# Fitting a Minibinder to a CaMKII Association-Domain Protein

The target is the calcium/calmodulin-dependent protein kinase II association-domain domain-containing protein from Actinomycetes.

Target sequence: MHKEREDAVGVNKEEVGKTLIELEKSYNERFSAGDPGGYLDGFADEVSYFDPILENIVVGKEKTVAWLSSIYSHPHIVRSEYVNPTVHVGDSGDFAVLAYNLKTYVLDEDGNEMQRRAWNATHGYRLVDGQWLIVHSNWAFSQTVTERVAS

Starting binder sequence: DDDDDDFFDFDFDDEDDDEQLRRLARIVRRLAEFFQRQLRARRNADDGDDNSELNRAVKLDIRLAREAEKGLKSGTKSGRREVRKAIRQLFQ

This is the structural model for those sequences.
Amino acid sequence: MHKEREDAVGVNKEEVGKTLIELEKSYNERFSAGDPGGYLDGFADEVSYFDPILENIVVGKEKTVAWLSSIYSHPHIVRSEYVNPTVHVGDSGDFAVLAYNLKTYVLDEDGNEMQRRAWNATHGYRLVDGQWLIVHSNWAFSQTVTERVAS
Amino acid sequence: DDDDDDFFDFDFDDEDDDEQLRRLARIVRRLAEFFQRQLRARRNADDGDDNSELNRAVKLDIRLAREAEKGLKSGTKSGRREVRKAIRQLFQ
């Protein structure tokens, strides 16, 4: 039996973190293949949601699902790269924040991979009846400016 | 995927179609400005070698946003289809 770091209430935060990262990857794989259902089914009833097209935060699963369904189109993403996925798990083990950068790749007209987008992603998760549900989801375009080298 | 779906029929706050189009126009304009600033900053930072691929993607984003603006200004059914197409392309 391998004992990982646990808090005082028996929560294995490292295992929760791995679980949430794999869950998000599964949602993205489906999304990239033409099925947003992982994300849509994964929202909690009280979810709040941002993206770069929205002027204001959207609150509630019904509105969030309706918005995403209205803008979703099969994205033809051939590869996704997760950069520095980070998970903060609460001491009670029933809430976590997952954050990462996501780089998405498509094929250009010559069939070569081309980076299409860089995202900042932040998701809040709550454990509800044995299921991790998204209570907050924030997608933003990453700042891609490289610091100026000394002249 | 250039059909006339109900993208603009979605209503968060009981907005009518004209309000939804005006809101979308503001958002598209802000996105175009964001991408233009990003491209300018990258050119000023002299980092073309490391991010030439991403510079091409940003130029595509600027073009998509400008085409969406033209589509919104046209007021035609064809113009609204271009707006929907552009928005969906921005979510890749």

Every structure and every change in binding described here comes from a computational model that scores predicted interfaces; nothing was measured.

## 1. F10H, D47S, R56L and L90P

Round 1 makes four mutations in the binder: F10H in the N-terminal loop, D47S in the loop between helices 2 and 3, R56L in helix 3 and L90P in helix 4. Together they are predicted to impair binding severely, and the starting design remains the best so far. F10 had packed against the target's A66 and W67, and L90 had made a backbone hydrogen bond to R117, while D47 and R56 had contributed little. With the mutations, the model no longer settles on a reliable placement for the binder. Proline tends to disrupt helices, so L90P may be part of the trouble, but the round cannot separate the four.

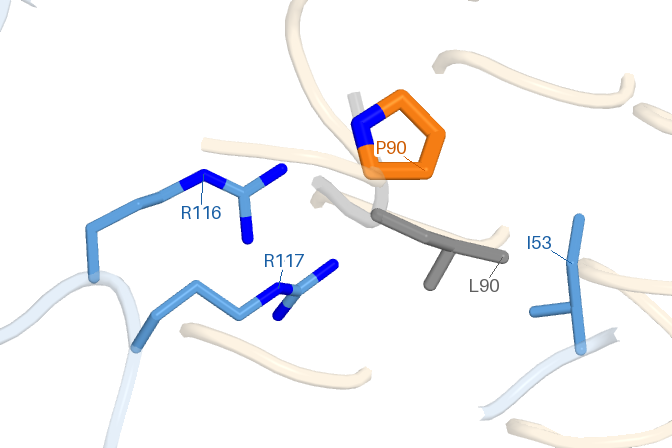
L90P on the binder, with the target's I53, R116 and R117; the old side chain is gray, the new one orange and the target's residues blue. Each close-up shows one of several predicted models, with close polar atoms joined by dashes; only those that persist from model to model count as bonds in the text.

## 2. N44I, E53D, A57G and F91M

The next four mutations are N44I near the end of helix 2, E53D and A57G in helix 3, and F91M near the C-terminus. The combination is predicted to improve binding, and all four are carried forward. M91 still packs on the target's D51, I53 and I71, adding P52 but giving up W119. D53 keeps its contact with M114 but loses a hydrogen bond to the backbone of Q115. Positions 44 and 57 touch the target only lightly, if at all. Elsewhere, the binder's Q38 gains a hydrogen bond to the backbone of T144. Methionine's flexibility may suit the pocket around position 91, though nothing here isolates its share.

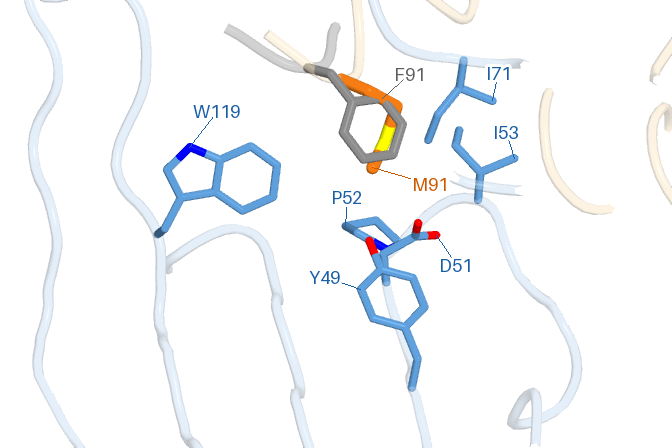
F91M on the binder, with the target's Y49, D51, P52, I53, I71 and W119.

## 3. F12W

F12W enlarges an aromatic residue in the N-terminal loop. By the model, it is roughly neutral, and the best design so far keeps F12. The phenylalanine packs on the target's V58 and K63, whereas the tryptophan only grazes S70 and I71. One plausible reading is that this loop position is loosely held, so its exact contacts matter little.

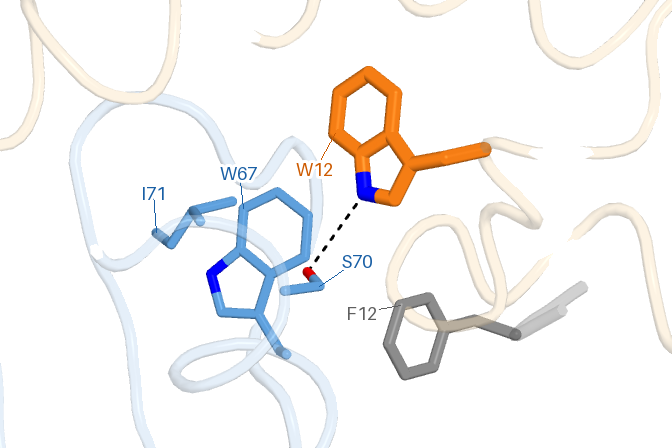
F12W, with the old binder laid onto the new pose, beside the target's W67, S70 and I71.

## 4. L24H

L24H puts a polar ring in place of a greasy side chain early in helix 2. The variant is less likely to bind, by the model, and is not kept. L24 had only brushed the target's I53; H24 packs on W67 instead. At the same time, the binder's F10 loses W67, and F12 loses V58 and K63. Perhaps the histidine gains its contact at the expense of the neighboring phenylalanines, swapping greasy packing for something more polar.

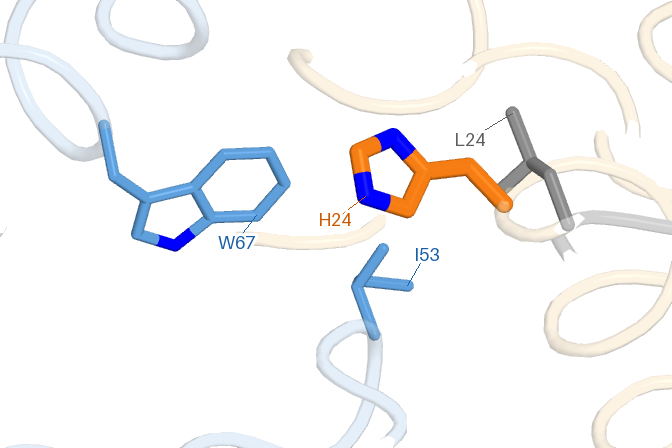
L24H on the binder, with the target's I53 and W67.

## 5. F35L

F35L trims an aromatic residue in the middle of helix 2. Predicted affinity is lower, so F35 stays. The phenylalanine packs on the target's F141, but the leucine finds no lasting partner. The binder's Q38 also loses its hydrogen bond to the backbone of T144. Leucine is greasy but lacks the flat ring, which may be what this position needs to meet another aromatic residue.

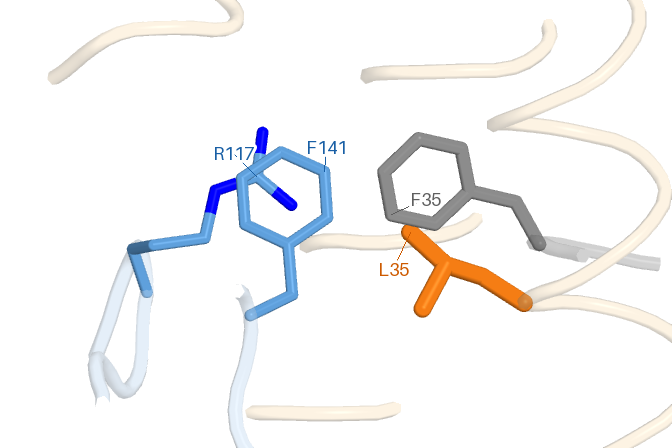
F35L on the binder, with the target's R117 and F141.

## 6. F35Y

F35Y keeps the ring at the same position and adds a hydroxyl group. This too is predicted to be harmful, and F35 is retained. Y35 still packs on the target's F141 and even gains a hydrogen bond to R117. However, Q38 again loses its bond to the backbone of T144, and I27 loses its packing on E55. The added polarity may be unwelcome in a greasy contact, where one new hydrogen bond need not repay its cost.

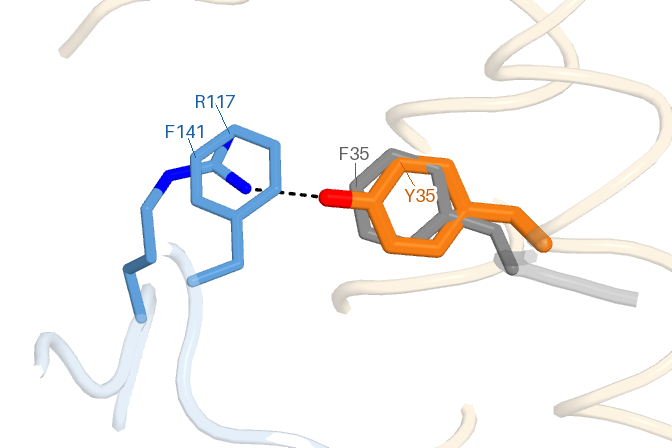
F35Y on the binder, with the target's R117 and F141.

## 7. Q38E

Q38E exchanges a neutral side chain for a negatively charged one of similar size, farther along helix 2. The mutation is predicted to be helpful and joins the best design so far. E38 keeps its predecessor's packing on the target's Q143 and its hydrogen bonds to T144, both backbone and side chain, while also packing on T144. The contacts are so alike that they do not really explain the gain.

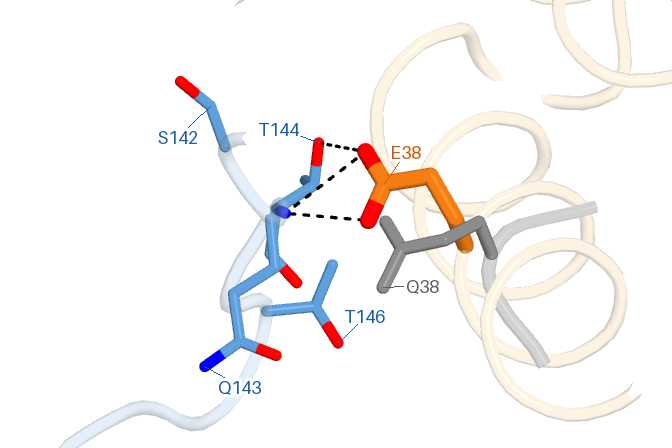
Q38E on the binder, with the target's S142, Q143, T144 and T146.

## 8. L54V and L60V

Two leucines in helix 3 become the smaller valine. The pair is predicted to improve binding, and both mutations are carried forward. V54 still packs on the target's Q115, while position 60 shifts from R116 to M114. Around them, D53 forms a backbone-to-backbone hydrogen bond with Q115, and R56 reaches the backbone of E113; in return, F8 loses W67. Smaller side chains may suit this stretch better, but the credit belongs to the pair.

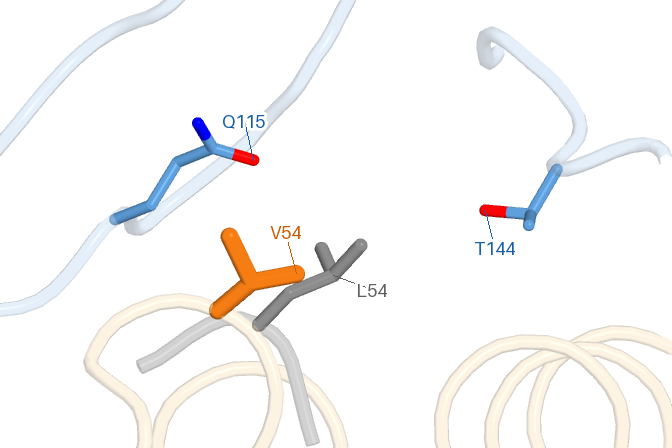
L54V on the binder, with the target's Q115 and T144.

## 9. F10W, R30Q, R42Q and D61L

This round combines F10W in the N-terminal loop, R30Q and R42Q in helix 2, and D61L in helix 3. The set is predicted to be very harmful, and none of it is kept. Before the change, F10 packs on the target's K63, A66 and W67, R30 hydrogen-bonds to the backbone of I53, R42 packs on T144, and D61 forms salt bridges with R116 and R117. Afterward, no dependable placement remains. Leucine cannot replace the charge of D61, a likely contributor, yet the four effects stay tangled.

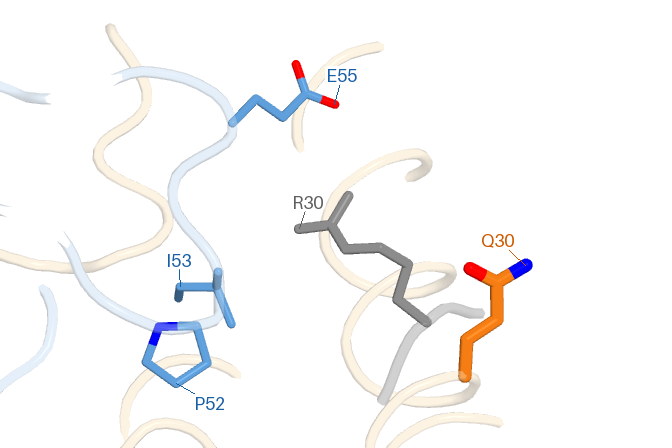
R30Q, with the variant laid onto the earlier design's pose, beside the target's P52, I53 and E55.

## 10. F7L, R23S, F35Q and A41V

F7L changes the N-terminal loop, while R23S, F35Q and A41V alter helix 2. Predicted affinity is far lower, and the best design so far is unchanged. L7 loses the target's S70, and Q35 gives up F141, merely skimming R117. V41 moves from T144 to T146, and position 23 has no steady contact either way. F10 also loses A66 and W67. Replacing an aromatic ring with a polar chain at position 35 probably hurts, although the other mutations may contribute.

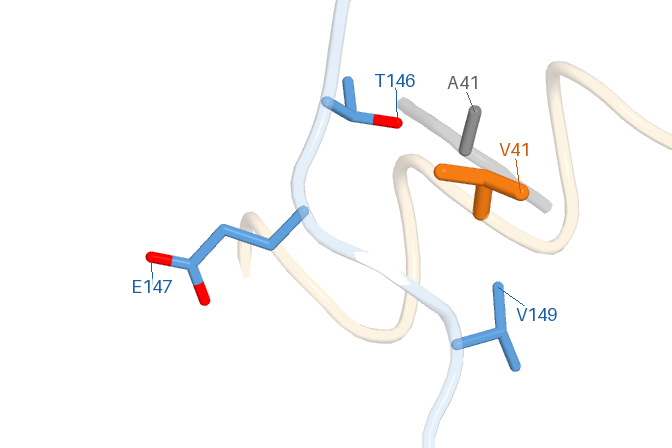
A41V, with the old binder laid onto the new pose, beside the target's T146, E147 and V149.

## 11. M91F

M91F restores the starting design's phenylalanine near the C-terminus, leaving everything else in place. It is predicted to impair binding, so M91 stays. The ring packs on the target's D51, I53 and I71, whereas methionine packs on D51, P52 and I53. Elsewhere, R56 loses its hydrogen bond to the backbone of E113, and F10 loses A66. The slimmer, more flexible methionine may simply fit better here; this round tests that residue alone.

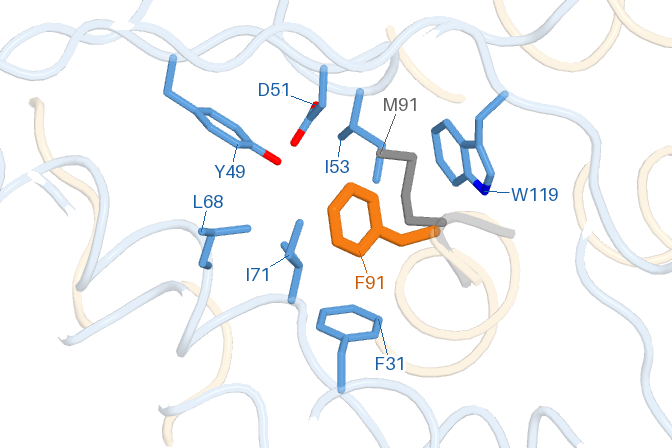
M91F on the binder, with the target's F31, Y49, D51, I53, L68, I71 and W119.

## 12. R42K

R42K swaps one positive charge for another toward the end of helix 2. The lysine variant is less likely to bind, by the model, and R42 is kept. Both side chains pack on the target's T144, and K42 even adds a hydrogen bond to it. The listed contacts therefore do not account for the loss; evidently, charge alone is not enough to match arginine in the prediction.

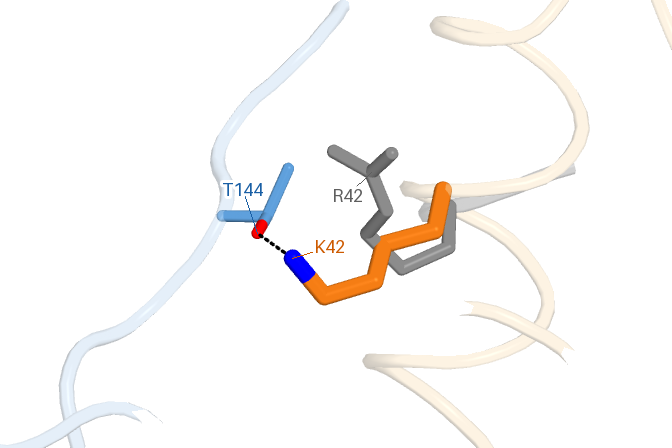
R42K on the binder, with the target's T144.

## 13. E38Y

E38Y replaces the acid in helix 2 with a bulky aromatic residue. The predicted effect is a severe loss, and E38 remains. The glutamate packs on the target's T144 and hydrogen-bonds to both its side chain and its backbone; with tyrosine, the model finds no trustworthy placement. Tyrosine's bulk and lack of negative charge are the likely problems.

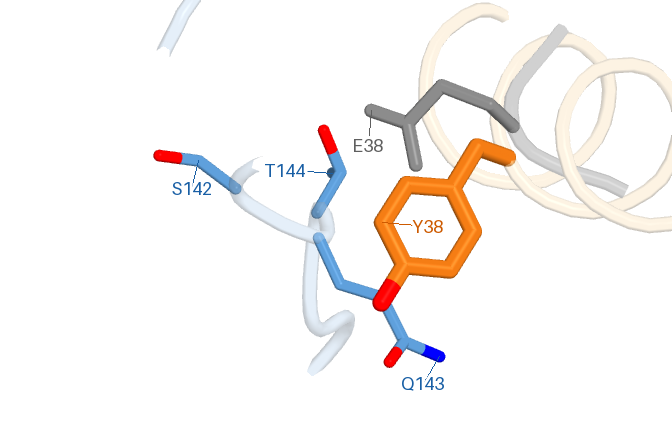
E38Y, with the variant laid onto the earlier design's pose, beside the target's S142, Q143 and T144.

## 14. F10L

F10L replaces an aromatic residue in the N-terminal loop with a smaller greasy one. Binding is predicted to improve, and L10 is carried forward. F10 packs on the target's K63, A66 and W67. L10 turns instead to S70 and I71, and its backbone hydrogen-bonds to S70. A compact, greasy side chain may suit this spot better than a large ring.

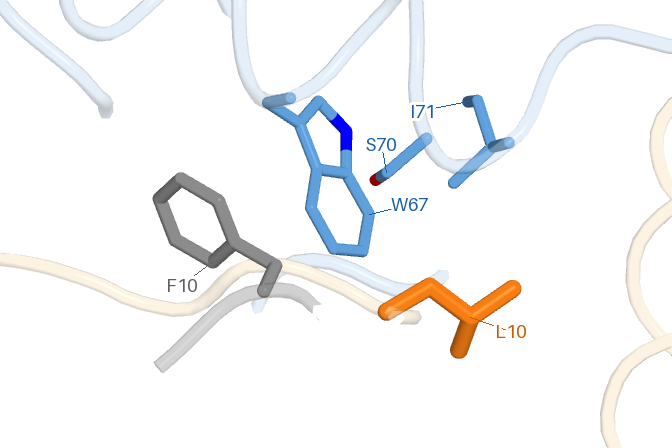
F10L, with the old binder laid onto the new pose, beside the target's W67, S70 and I71.

## 15. F8Y, R30I, E38H and Q92D

Here F8Y changes the N-terminal loop, R30I and E38H change helix 2, and Q92D changes the last residue. The group is predicted to be harmful, and all four are dropped. Y8 trades packing on the target's W67 for a backbone-to-backbone hydrogen bond with it, plus packing on V58 and K63. I30 loses hydrogen bonds to the backbone of P52 and I53, H38 loses those to T144, and D92 keeps S73 but loses H74 and P75. Loss of polar contacts is a reasonable explanation, shared among several positions.

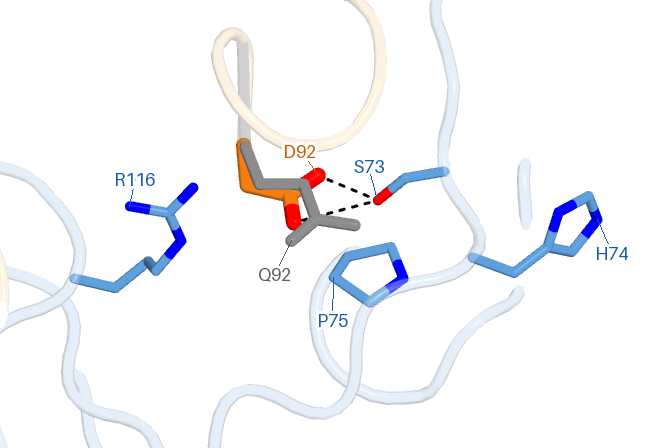
Q92D on the binder, with the target's S73, H74, P75 and R116.

## 16. A45L

A45L enlarges a small residue at the end of helix 2. Predicted affinity is lower, and A45 stays. The alanine barely meets the target's T144, while the leucine packs on both T144 and T146. Even so, D53 loses its packing on M114. The extra bulk may disturb more than it contributes, a reminder that added contact does not guarantee a better prediction.

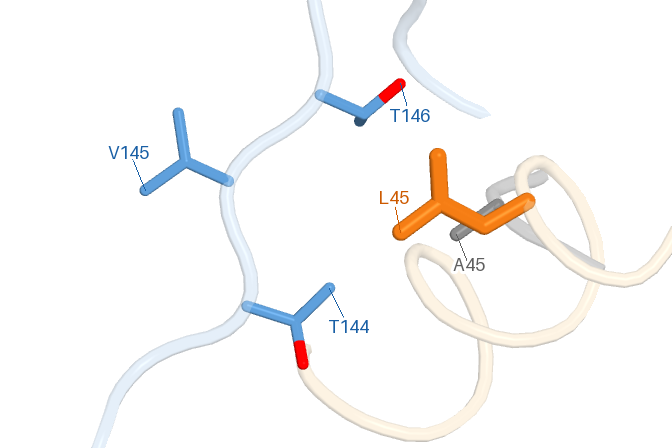
A45L on the binder, with the target's T144, V145 and T146.

## 17. R42A

R42A cuts the helix 2 arginine back to a small, uncharged stub. It is predicted to impair binding severely, and R42 is retained. The arginine's packing on the target's T144 dwindles to a faint touch, although L10 gains W67. Loss of both length and charge is the probable cause.

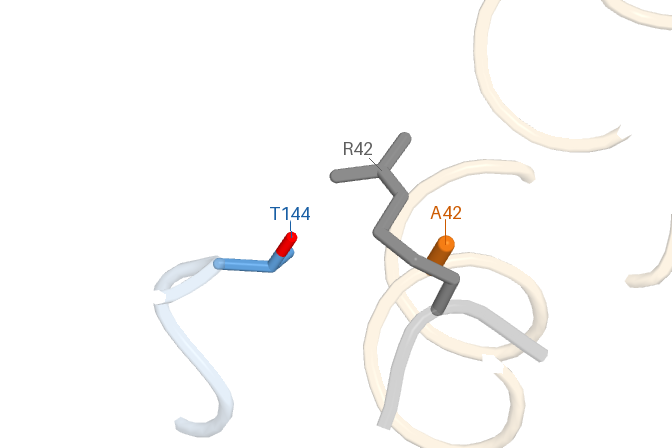
R42A on the binder, with the target's T144.

## The best design

The best design overall is the one reached with F10L. It carries F10L, Q38E, N44I, E53D, L54V, A57G, L60V and F91M, and its predicted binding is far better than the starting design's.

Final binder sequence: DDDDDDFFDLDFDDEDDDEQLRRLARIVRRLAEFFQRELRARRIADDGDDNSDVNRGVKVDIRLAREAEKGLKSGTKSGRREVRKAIRQLMQ

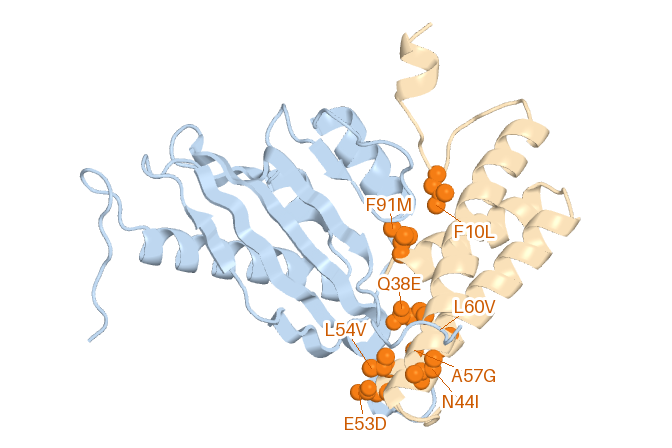
The whole final complex, with the target in pale blue, the binder in pale orange and the side chains that differ from the start as orange spheres.

## What this target wants from a binder

The predictions favor a helix 2 that presents three distinct side chains. Position 35 needs phenylalanine against the target's F141: leucine and tyrosine each fare worse alone. Position 38 favors glutamate beside T144, ahead of glutamine and far ahead of tyrosine. Position 42 wants arginine; lysine is a poorer substitute, and alanine a much poorer one.

At the edges, greasy but not oversized side chains do well. Leucine is preferred to phenylalanine at position 10, near S70 and I71, as is methionine at position 91, near D51, P52 and I53. Valines at 54 and 60 help as a pair. Position 12 accepts either phenylalanine or tryptophan.

D61, facing R116 and R117, and R30, near P52 and I53, look worth keeping, but they were changed only alongside other residues. The same doubt applies to proline at position 90, which is best avoided. The predictions also advise against histidine at 24 and leucine at 45: both gain contacts, yet both are expected to weaken binding. On this target, the right side chain matters more than the number of things it touches.